User: A tryptophan on a helix marks this site on a SnoaL-like domain-containing protein from Pseudomonadota, and an antibody Fv is modelled against it.

Target: MGKLYDTYQNLRQASLDRDDEAFLGFLTEDIEYHYHVGTRPLIGKEWVQKFLNKYREVTANPVWRVDNYAEKDNLLFVEGYEEYLDTRTNETIAHPYMGILEFHDGKIAKWRDYFEWDSKKEA

Starting Fv: VH: QVQLQESGPGLVKPSETLSLTCTVSGGSSGSYYWSWVRQPPGKGLEWIGYIDRSGSTDYNPSLKSRLTISVDMSKSQFSLTLSSATAADTAVYYCARLRETLFGITKIYWGQGTLVTVSS VL: DIVMTQSPLSLPVTPGEPASISCRSSQSLLEDDGQDYLAWYLQKPGQSPQLLIYLGSKRYSGVPDRFSGSGSGTDFTLKISRVEAEDVGVYYCMQILEARLTFGQGTRLEIK

Co-folded model of the target and the binder:
């Protein structure tokens, strides 16, 4: 029943553990990752790895909470909340999010993340 | 809605200090660069400098020896002084607030600009 | 400093015809989030500069779709598919990768 969601939870845990190899292992080779819908997506694992490298370099104390999910066919819909410390500025960045993930052969092939930058300015 | 407004004398005598204030209304505290940019009449845009929330500044090398940028968080204002003004300092002065994400500048709020003339 | 170089510096155009403006940066503006940190501004006569394009190709809210930005890395182009009289002014490219902002020299677009 939450088969896609179970995979997402494992991917989420890999990210929180800072295990990039495991995280990338949940993605197809030609992943289309919209880390912020409205900007140009990252195409392929190489670009996702570059994104993760920068994120790891400049952030700490990640929170990735899932509040609700639904599955339809090969699509997973999630919503929740994200938070992290920008270690360069010592500012907490926090926002709600929604995501749509499309699975092919048990791996994430397309991922669209919807949020507004800096929707929570002070904690 | 974030709004920025420049204020200060529109006429400055040569050798005197050019002084401007930018008042910021709306928005919140955060990781910002409080910046000044100018444009001499008929010419292009020139970055002057910024101050960040930690008080660290970065100044255009051509102006650095005469330039001070400061911020007063209690009044939501930041200021520009440029000593020993010359006619070359005649320009429209814009204040700006820059919002940076993990990767680069994503949002810039600009003031309306104010003309400062350096003339006898 | 990231040096921004525009061409042409003067661009006379017949109304209804296309226009193209080039911008080159001295270093790559392509960041690890896959975005090019480059913006285009239009300064109409007697006005302050207005944002047209950000992140290389993204039109700002309210900007007509006849304006488009393209390019990546160090080479960028602003295109106007059909120039209108209201498009007259000076166009600037600006890097937004670093807070030490730098600008192209400007391209003055005029109706001939």
């Amino acid at each position: 029943m939450g088969k896609l969601y179970d995979t997402y939870q494992n991917l989420r845990q890999a990210s929180l553990d800072r295990d990039d190899e495991a995280f990338l292992g949940f993605l197809t080779e030609d992943i289309e990752y919209h880390y912020h819908v409205g900007t140009r997506p990252l195409i392929g694992k190489e670009w996702v790895q570059k994104f993760l490298n920068k994120y790891r370099e400049v952030t700490a104390n990640p929170v990735w909470r899932v509040d609700n999910y639904a599955e339809k066919d090969n699509l997973l819909f999630v919503e929740g909340y994200e938070e992290y410390l920008d270690t360069r500025t010592n500012e907490t960045i926090a926002h709600p999010y929604m995501g749509i993930l499309e699975f092919h052969d048990g791996k994430i092939a397309k991922w669209r993340d919807y949020f507004e930058w800096d929707s929570k300015k002070e904690a | 809605q974030v709004q920025l407004q420049e204020s200060g004398p529109g006429l400055v005598k040569p050798s005197e200090t050019l002084s401007l204030t930018c008042t910021v209304s709306g928005g919140s505290s955060g990781s910002y660069y409080w910046s000044w940019v100018r444009q001499p009449p008929g010419k292009g845009l020139e970055w002057i400098g910024y101050i960040d929330r930690s008080g660290s500044t970065d100044y255009n090398p051509s102006l650095k020896s005469r330039l001070t940028i400061s911020v007063d968080m209690s009044k939501s204002q930041f200021s520009l002084t440029l000593s020993s003004a010359t006619a070359a300092d005649t320009a429209v002065y814009y204040c700006a607030r820059l919002r940076e994400t993990l990767f680069g500048i994503t949002k810039i709020y600009w003031g309306q600009g104010t003309l400062v003339t350096v003339s006898s | 400093d990231i040096v921004m170089t525009q061409s042409p510096l003067s661009l006379p155009v017949t109304p209804g015809e296309p226009a193209s403006i080039s911008c080159r940066s001295s270093q790559s503006l392509l960041e690890d989030d896959g975005q090019d940190y480059l913006a285009w501004y239009l300064q109409k006569p007697g006005q302050s500069p207005q944002l047209l394009i950000y992140l290389g190709s993204k039109r700002y809210s309210g900007v007509p779709d006849r304006f488009s930005g393209s390019g990546s890395g160090t080479d960028f182009t602003l295109k106007i598919s059909r120039v209108e009289a209201e498009d007259v002014g000076v166009y600037y490219c600006m890097q937004i990768l670093e807070a030490r902002l730098t600008f192209g020299q400007g391209t003055r677009l005029e109706i001939k």

How does the antibody sit there?

Model: The structures and binding outcomes here all come from computation, and none from measurement. Numbering is sequential along each chain. Light-chain CDR-L1 meets that tryptophan, the target's Trp47, along with its Tyr35, Thr39 and Arg40. Heavy-chain CDR-H3 reaches the target's Phe51, Arg88, Glu91, Trp117 and Asp118. Each mutant is compared with the reference, the best design so far.

User: Light-chain Gly34 in CDR-L1 hydrogen bonds through its backbone to the target's Arg40. What does G34E do?

Model: It is expected to hurt binding badly. The mutant has no reliable predicted placement, so its contacts are unknown. Glutamate could in principle pair with arginine, but the loop may need glycine's flexibility or small size.

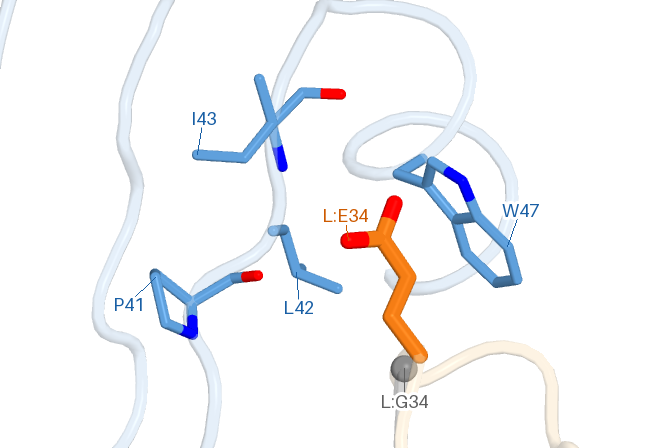
Light-chain G34E, laid onto the starting pose, with the old residue gray, the new one orange and the target's Leu42, Ile43 and Trp47 blue. Here and below, any dashes link polar atoms that lie close in one sampled model; a bond that most other predictions lack is treated as absent in the text.

User: And light-chain G34T, at that same backbone contact?

Model: This too is expected to hurt greatly, again with no dependable pose. Threonine is uncharged, so the shared problem is probably crowding or a backbone shape that suits glycine.

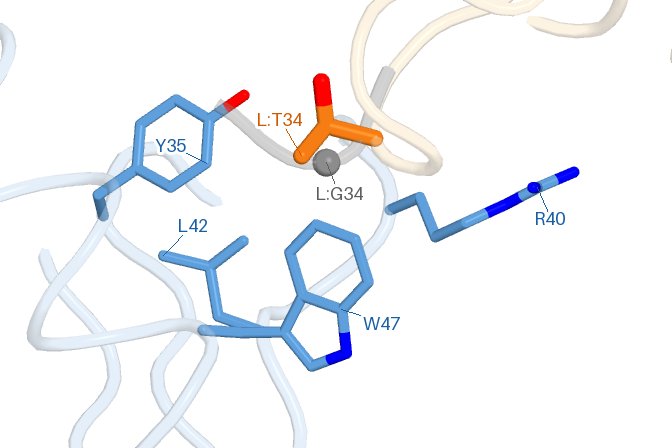
Light-chain G34T with the target's Tyr35, Arg40, Leu42 and Trp47.

User: Light-chain Gln35 lies against the target's Thr39 and Arg40 and hydrogen bonds to the Arg40 backbone. How does Q35N fare?

Model: Expect it to hurt severely. No convincing complex emerges. Asparagine keeps the amide but is one carbon shorter, which suggests that reach matters.

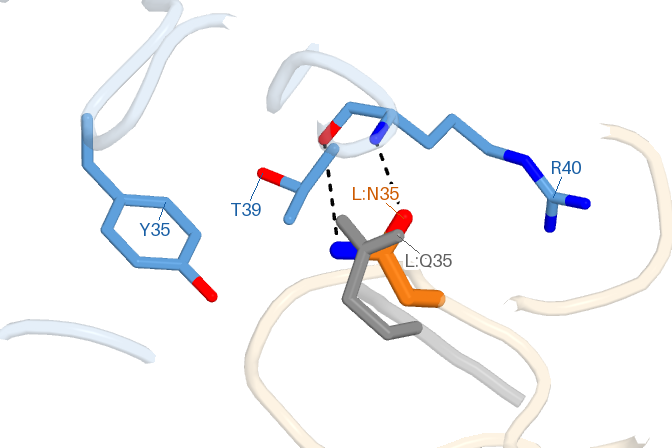
Light-chain Q35N with the target's Tyr35, Thr39 and Arg40.

User: Light-chain Asp33 touches the target's Tyr35 and Phe51, bonding to Tyr35 through both backbone and side chain. What about D33N?

Model: D33N is expected to help, and the mutant becomes the reference. Asn33 keeps the backbone bond and both ring contacts but loses the side-chain bond. Light-chain Gln35 gains a hydrogen bond to the target's Tyr35, while heavy-chain Leu102 leaves the target's Thr59. A neutral amide is probably easier to bury against aromatic rings than a carboxylate, especially in an already acidic loop.

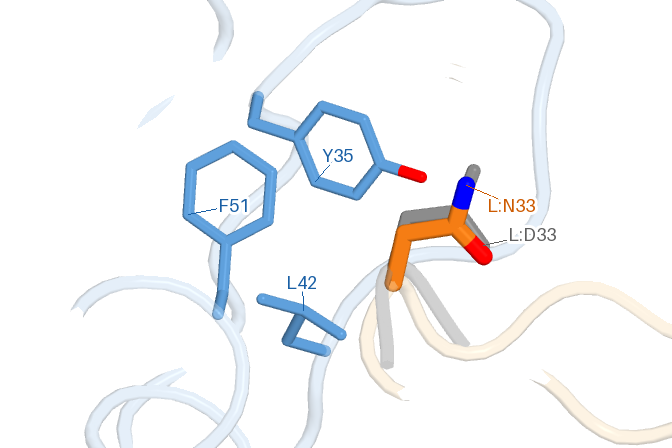
Light-chain D33N with the target's Tyr35, Leu42 and Phe51.

User: Next is heavy-chain T101H with light-chain S57I+K58I. Thr101 in CDR-H3 rests on the target's Trp117 and makes a backbone bond to its Arg88. In CDR-L2, Ser57 grazes the target's Arg40, and Lys58 now bonds to its Gly38 backbone.

Model: Together they are expected to help, and all three carry forward. His101 exchanges the old contacts for the target's Ile93, Ile57 still only brushes Arg40, and Ile58 settles against the target's Thr39. New hydrogen bonds join the heavy-chain Leu102 backbone to the target's Asp86, light-chain Asn33 to its Tyr35, and light-chain Gln35 to its Thr39. A snugger fit around that target loop may contribute, but no single mutation can take the credit.

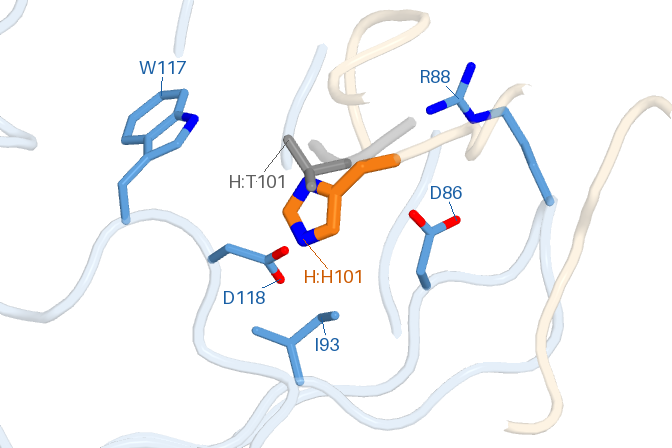
Heavy-chain T101H with the target's Arg88, Ile93, Trp117 and Asp118.

User: Heavy-chain Tyr32 in CDR-H1 has no lasting contact with the target. What happens with Y32R?

Model: It is expected to help, making this mutant the reference. Arg32 lies against the target's Arg88 and Thr89, despite sharing Arg88's charge. The heavy-chain Gly30 backbone gains a bond to the target's Glu91, and heavy-chain His101 moves from Ile93 to touch and hydrogen bond with Trp117. Heavy-chain Ser31 lets go of the target's Thr89, and light-chain Asn33 loses its side-chain bond. The added packing and rearranged neighbours plausibly outweigh the repulsion.

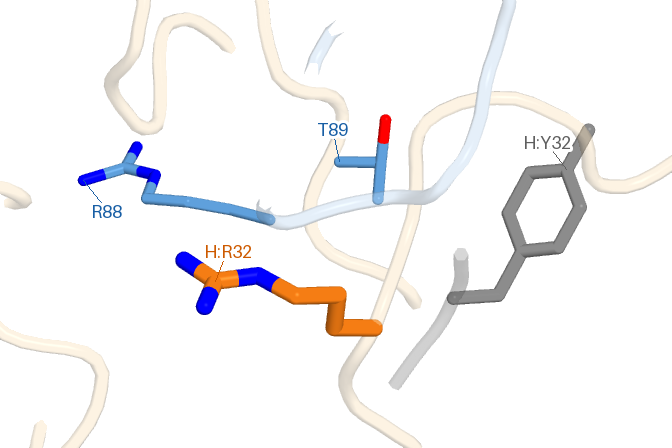
Heavy-chain Y32R with the target's Arg88 and Thr89.

User: What about heavy-chain R32K+L102Q with light-chain Y54F? Arg32 has those Arg88 and Thr89 contacts, Leu102 now sits on the target's Tyr35 and Trp117, and framework Tyr54 makes no regular contact.

Model: The combination is expected to hurt. The pose shifts, and neither Lys32 nor Phe54 holds onto the target. Gln102 touches the target's Ile93 and Trp117 and bonds to its Asp118 backbone. Some other contacts form, but heavy-chain Gly30, Arg53 and His101 lose their bonds to the target's Glu91, Thr89 and Trp117. Losing arginine's packing or putting a polar group among aromatic rings could each be responsible.

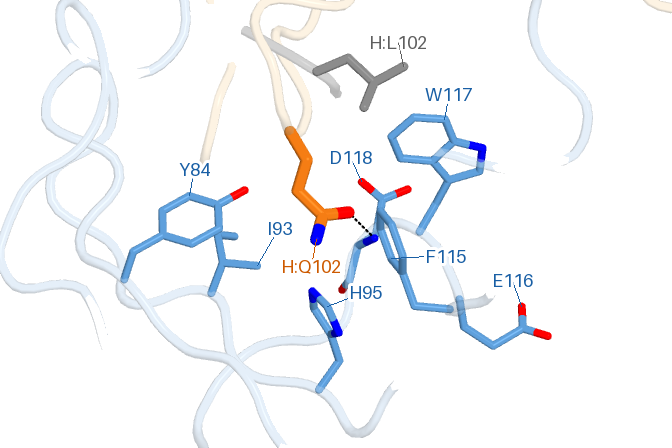
Heavy-chain L102Q with the target's Ile93, Trp117 and Asp118.

User: Light-chain Leu30 in CDR-L1 leans on the target's Trp47. How does L30Y do?

Model: The prediction is that it hurts a great deal. Tyr30 still touches Trp47, while heavy-chain His101 loses its bond to the target's Trp117. Perhaps the rigid ring fits less well than leucine and disturbs the docking.

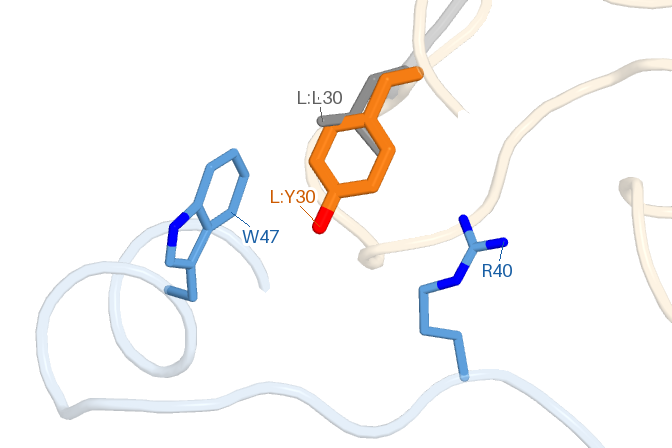
Light-chain L30Y with the target's Arg40 and Trp47.

User: And replacing that leucine on Trp47 through light-chain L30G?

Model: That is also expected to hurt heavily. Gly30 loses the contact, and heavy-chain His101 again loses its Trp117 bond. Light-chain Gln35 stops bonding to the target's Tyr35, and light-chain Asn33 switches from a backbone to a side-chain bond there. Leucine likely both covers the tryptophan and steadies the loop.

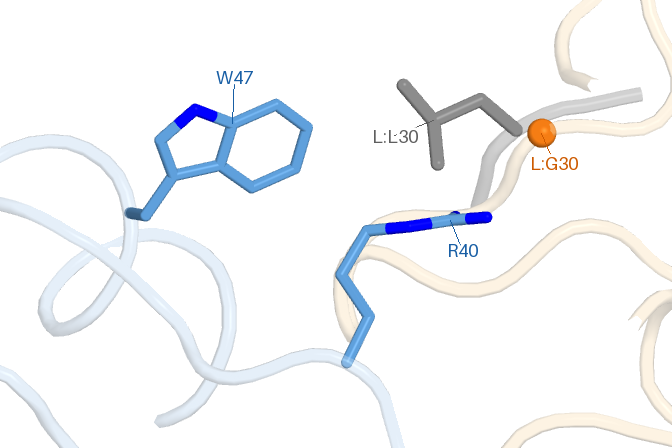
Light-chain L30G with the target's Arg40 and Trp47.

User: Consider heavy-chain K107A with light-chain L30I+I58T. Lys107 in CDR-H3 forms a salt bridge with the target's Asp118, Leu30 meets its Trp47, and Ile58 meets its Thr39.

Model: This set is expected to hurt. Ala107 gives up the salt bridge, and heavy-chain His101 loses its Trp117 bond. Ile30 stays on Trp47, while Thr58 keeps Thr39 and adds a bond to the target's Gly38 backbone. The missing charge pair is a plausible cause, though the three effects cannot be separated.

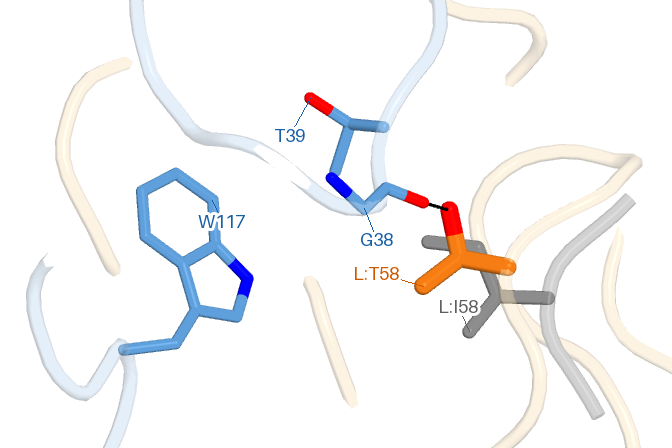
Light-chain I58T with the target's Gly38, Thr39 and Trp117.

User: Light-chain Tyr60 in CDR-L2 makes no consistent target contact. What does Y60R bring?

Model: Binding is expected to stay about the same, so the reference stands. Arg60 finds no partner either, probably because it lies outside the interface. The bond from heavy-chain Gly30 to the target's Glu91 disappears at no evident cost.

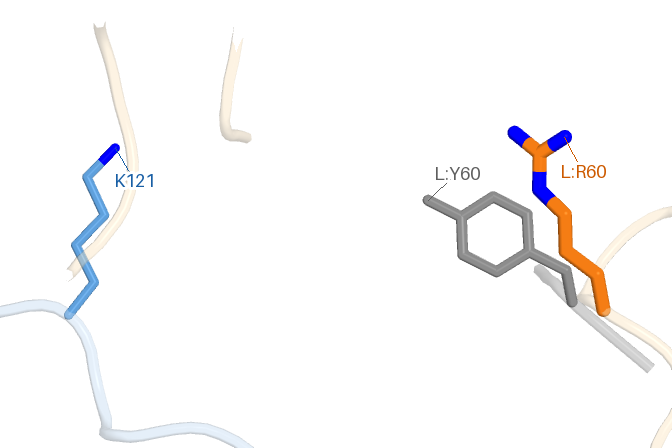
Light-chain Y60R with the target's Lys121.

User: What if light-chain L30F replaces the leucine against the target's Trp47?

Model: It is expected to hurt sharply. Like tyrosine, Phe30 keeps the contact while the heavy-chain His101 bond to Trp117 goes. Tyrosine's hydroxyl therefore seems not to be the issue, and ring size or shape is the likelier one.

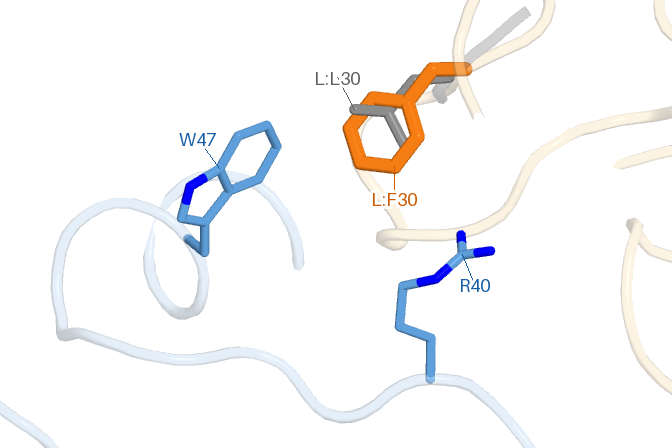
Light-chain L30F with the target's Arg40 and Trp47.

User: Light-chain Gln35 now bonds to the target's Tyr35, Thr39 and Arg40 backbone, and lies along Thr39 and Arg40. How does Q35N fare on this reference?

Model: Here too it is expected to hurt considerably. Asn35 retains the Tyr35 and Arg40 bonds and still touches Thr39, but loses the Thr39 bond and the packing on Arg40. Heavy-chain contacts with the target's Arg88, Thr89 and Trp117 also drop away. Glutamine's extra length apparently serves the whole loop without pulling the antibody out of place.

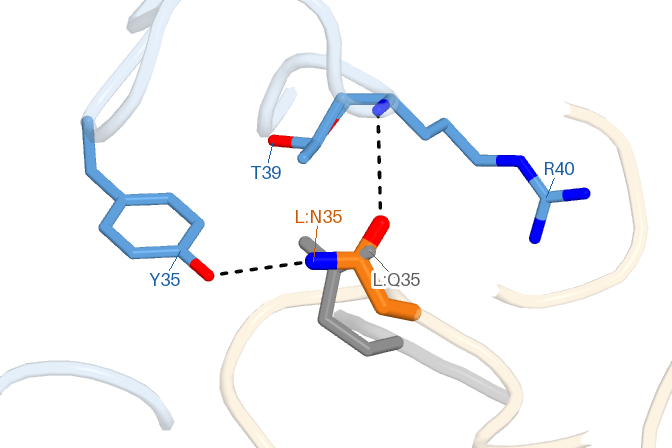
Light-chain Q35N with the target's Tyr35, Thr39 and Arg40.

User: And heavy-chain T106W with light-chain L30Y+Y54T? Thr106 in CDR-H3 only skims the target's Trp117, Leu30 rests on its Trp47, and Tyr54 has no stable contact.

Model: This mutant is expected to hurt binding by a wide margin. Trp106 adds packing on the target's Trp117 and Asp118, Tyr30 remains on Trp47, and Thr54 finds no partner. Heavy-chain His101 again loses its Trp117 bond. L30Y alone carries a large predicted penalty and may account for this, leaving the other mutations unjudged.

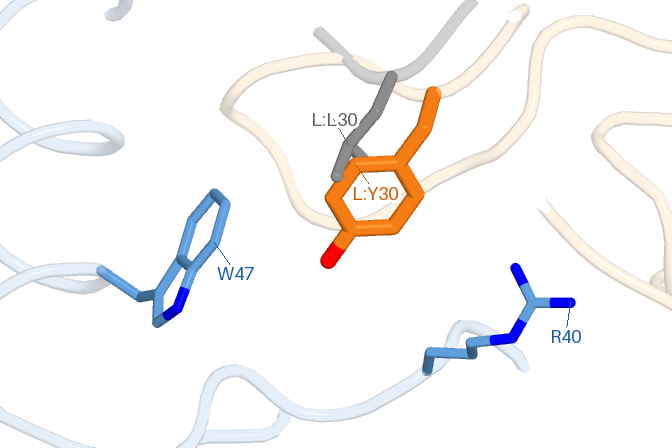
Light-chain L30Y with the target's Arg40 and Trp47.

User: What about light-chain Y60K, at the tyrosine with no target partner?

Model: No real change is expected. Lys60 stays clear of the target, as arginine does, which suggests the position has little influence.

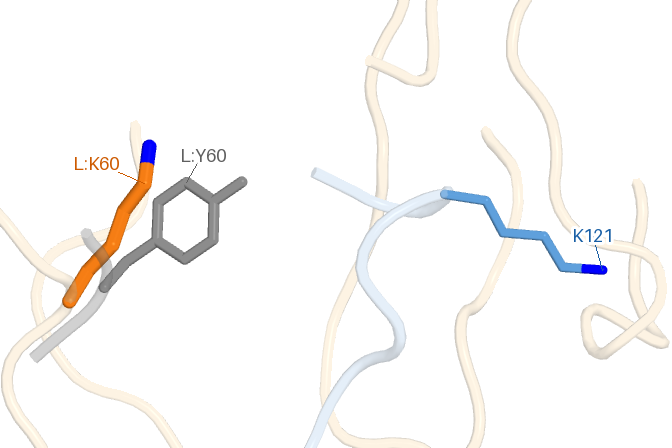
Light-chain Y60K with the target's Lys121.

User: And light-chain L30D, in place of leucine's contact with the target's Trp47?

Model: Expect it to hurt badly. Asp30 does not hold Trp47, and the heavy-chain His101 bond to Trp117 is lost. A short, charged side chain is probably a poor cover for an aromatic face.

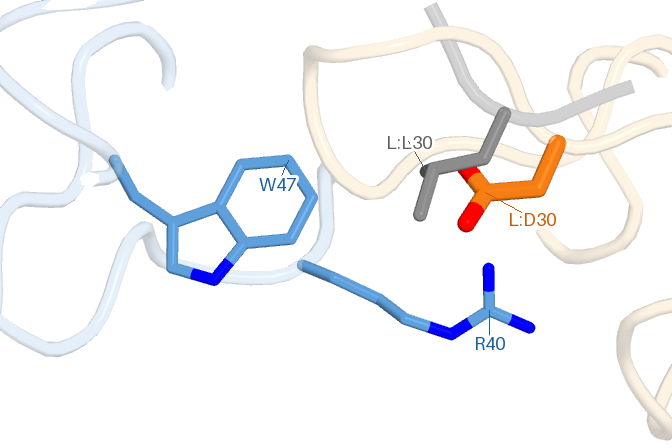
Light-chain L30D with the target's Arg40 and Trp47.

User: Which design comes out best overall?

Model: It is the reference carrying heavy-chain Y32R+T101H and light-chain D33N+S57I+K58I. Its modelled interface is confident, and it is predicted to bind far better than the starting Fv.

Final Fv: VH: QVQLQESGPGLVKPSETLSLTCTVSGGSSGSRYWSWVRQPPGKGLEWIGYIDRSGSTDYNPSLKSRLTISVDMSKSQFSLTLSSATAADTAVYYCARLREHLFGITKIYWGQGTLVTVSS VL: DIVMTQSPLSLPVTPGEPASISCRSSQSLLEDNGQDYLAWYLQKPGQSPQLLIYLGIIRYSGVPDRFSGSGSGTDFTLKISRVEAEDVGVYYCMQILEARLTFGQGTRLEIK

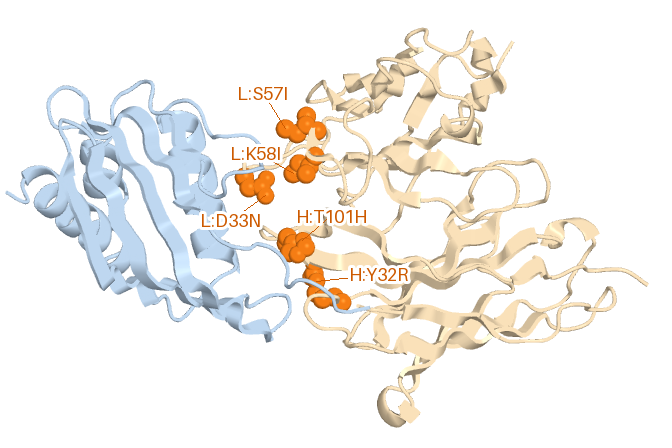
The whole final complex, with the target pale blue, the binder pale orange and the side chains that differ from the start as orange spheres.

User: What does this target want from a binder?

Model: The predictions favor a closely fitted light-chain CDR-L1: Leu30 on the target's Trp47, neutral Asn33 by its Tyr35 and Phe51, glycine at 34, and full-length Gln35 along its Tyr35, Thr39 and Arg40. Light-chain Asp36 pairs with Arg40 and Ile58 rests on Thr39, though neither is tested alone.

On the heavy chain, they favor Arg32 against the target's Arg88 and Thr89. The model also places heavy-chain His101 and Leu102 on Trp117, Phe103 on the helix bearing Phe51, Glu100 by Arg88, Arg99 by Glu91 and Asp118, and Lys107 by Asp118, with their individual contributions unresolved.

Light-chain position 60 tolerates arginine or lysine without predicted gain. The light-chain changes to avoid are an aromatic ring, glycine or aspartate at 30, a side chain at 34, and a shorter amide at 35.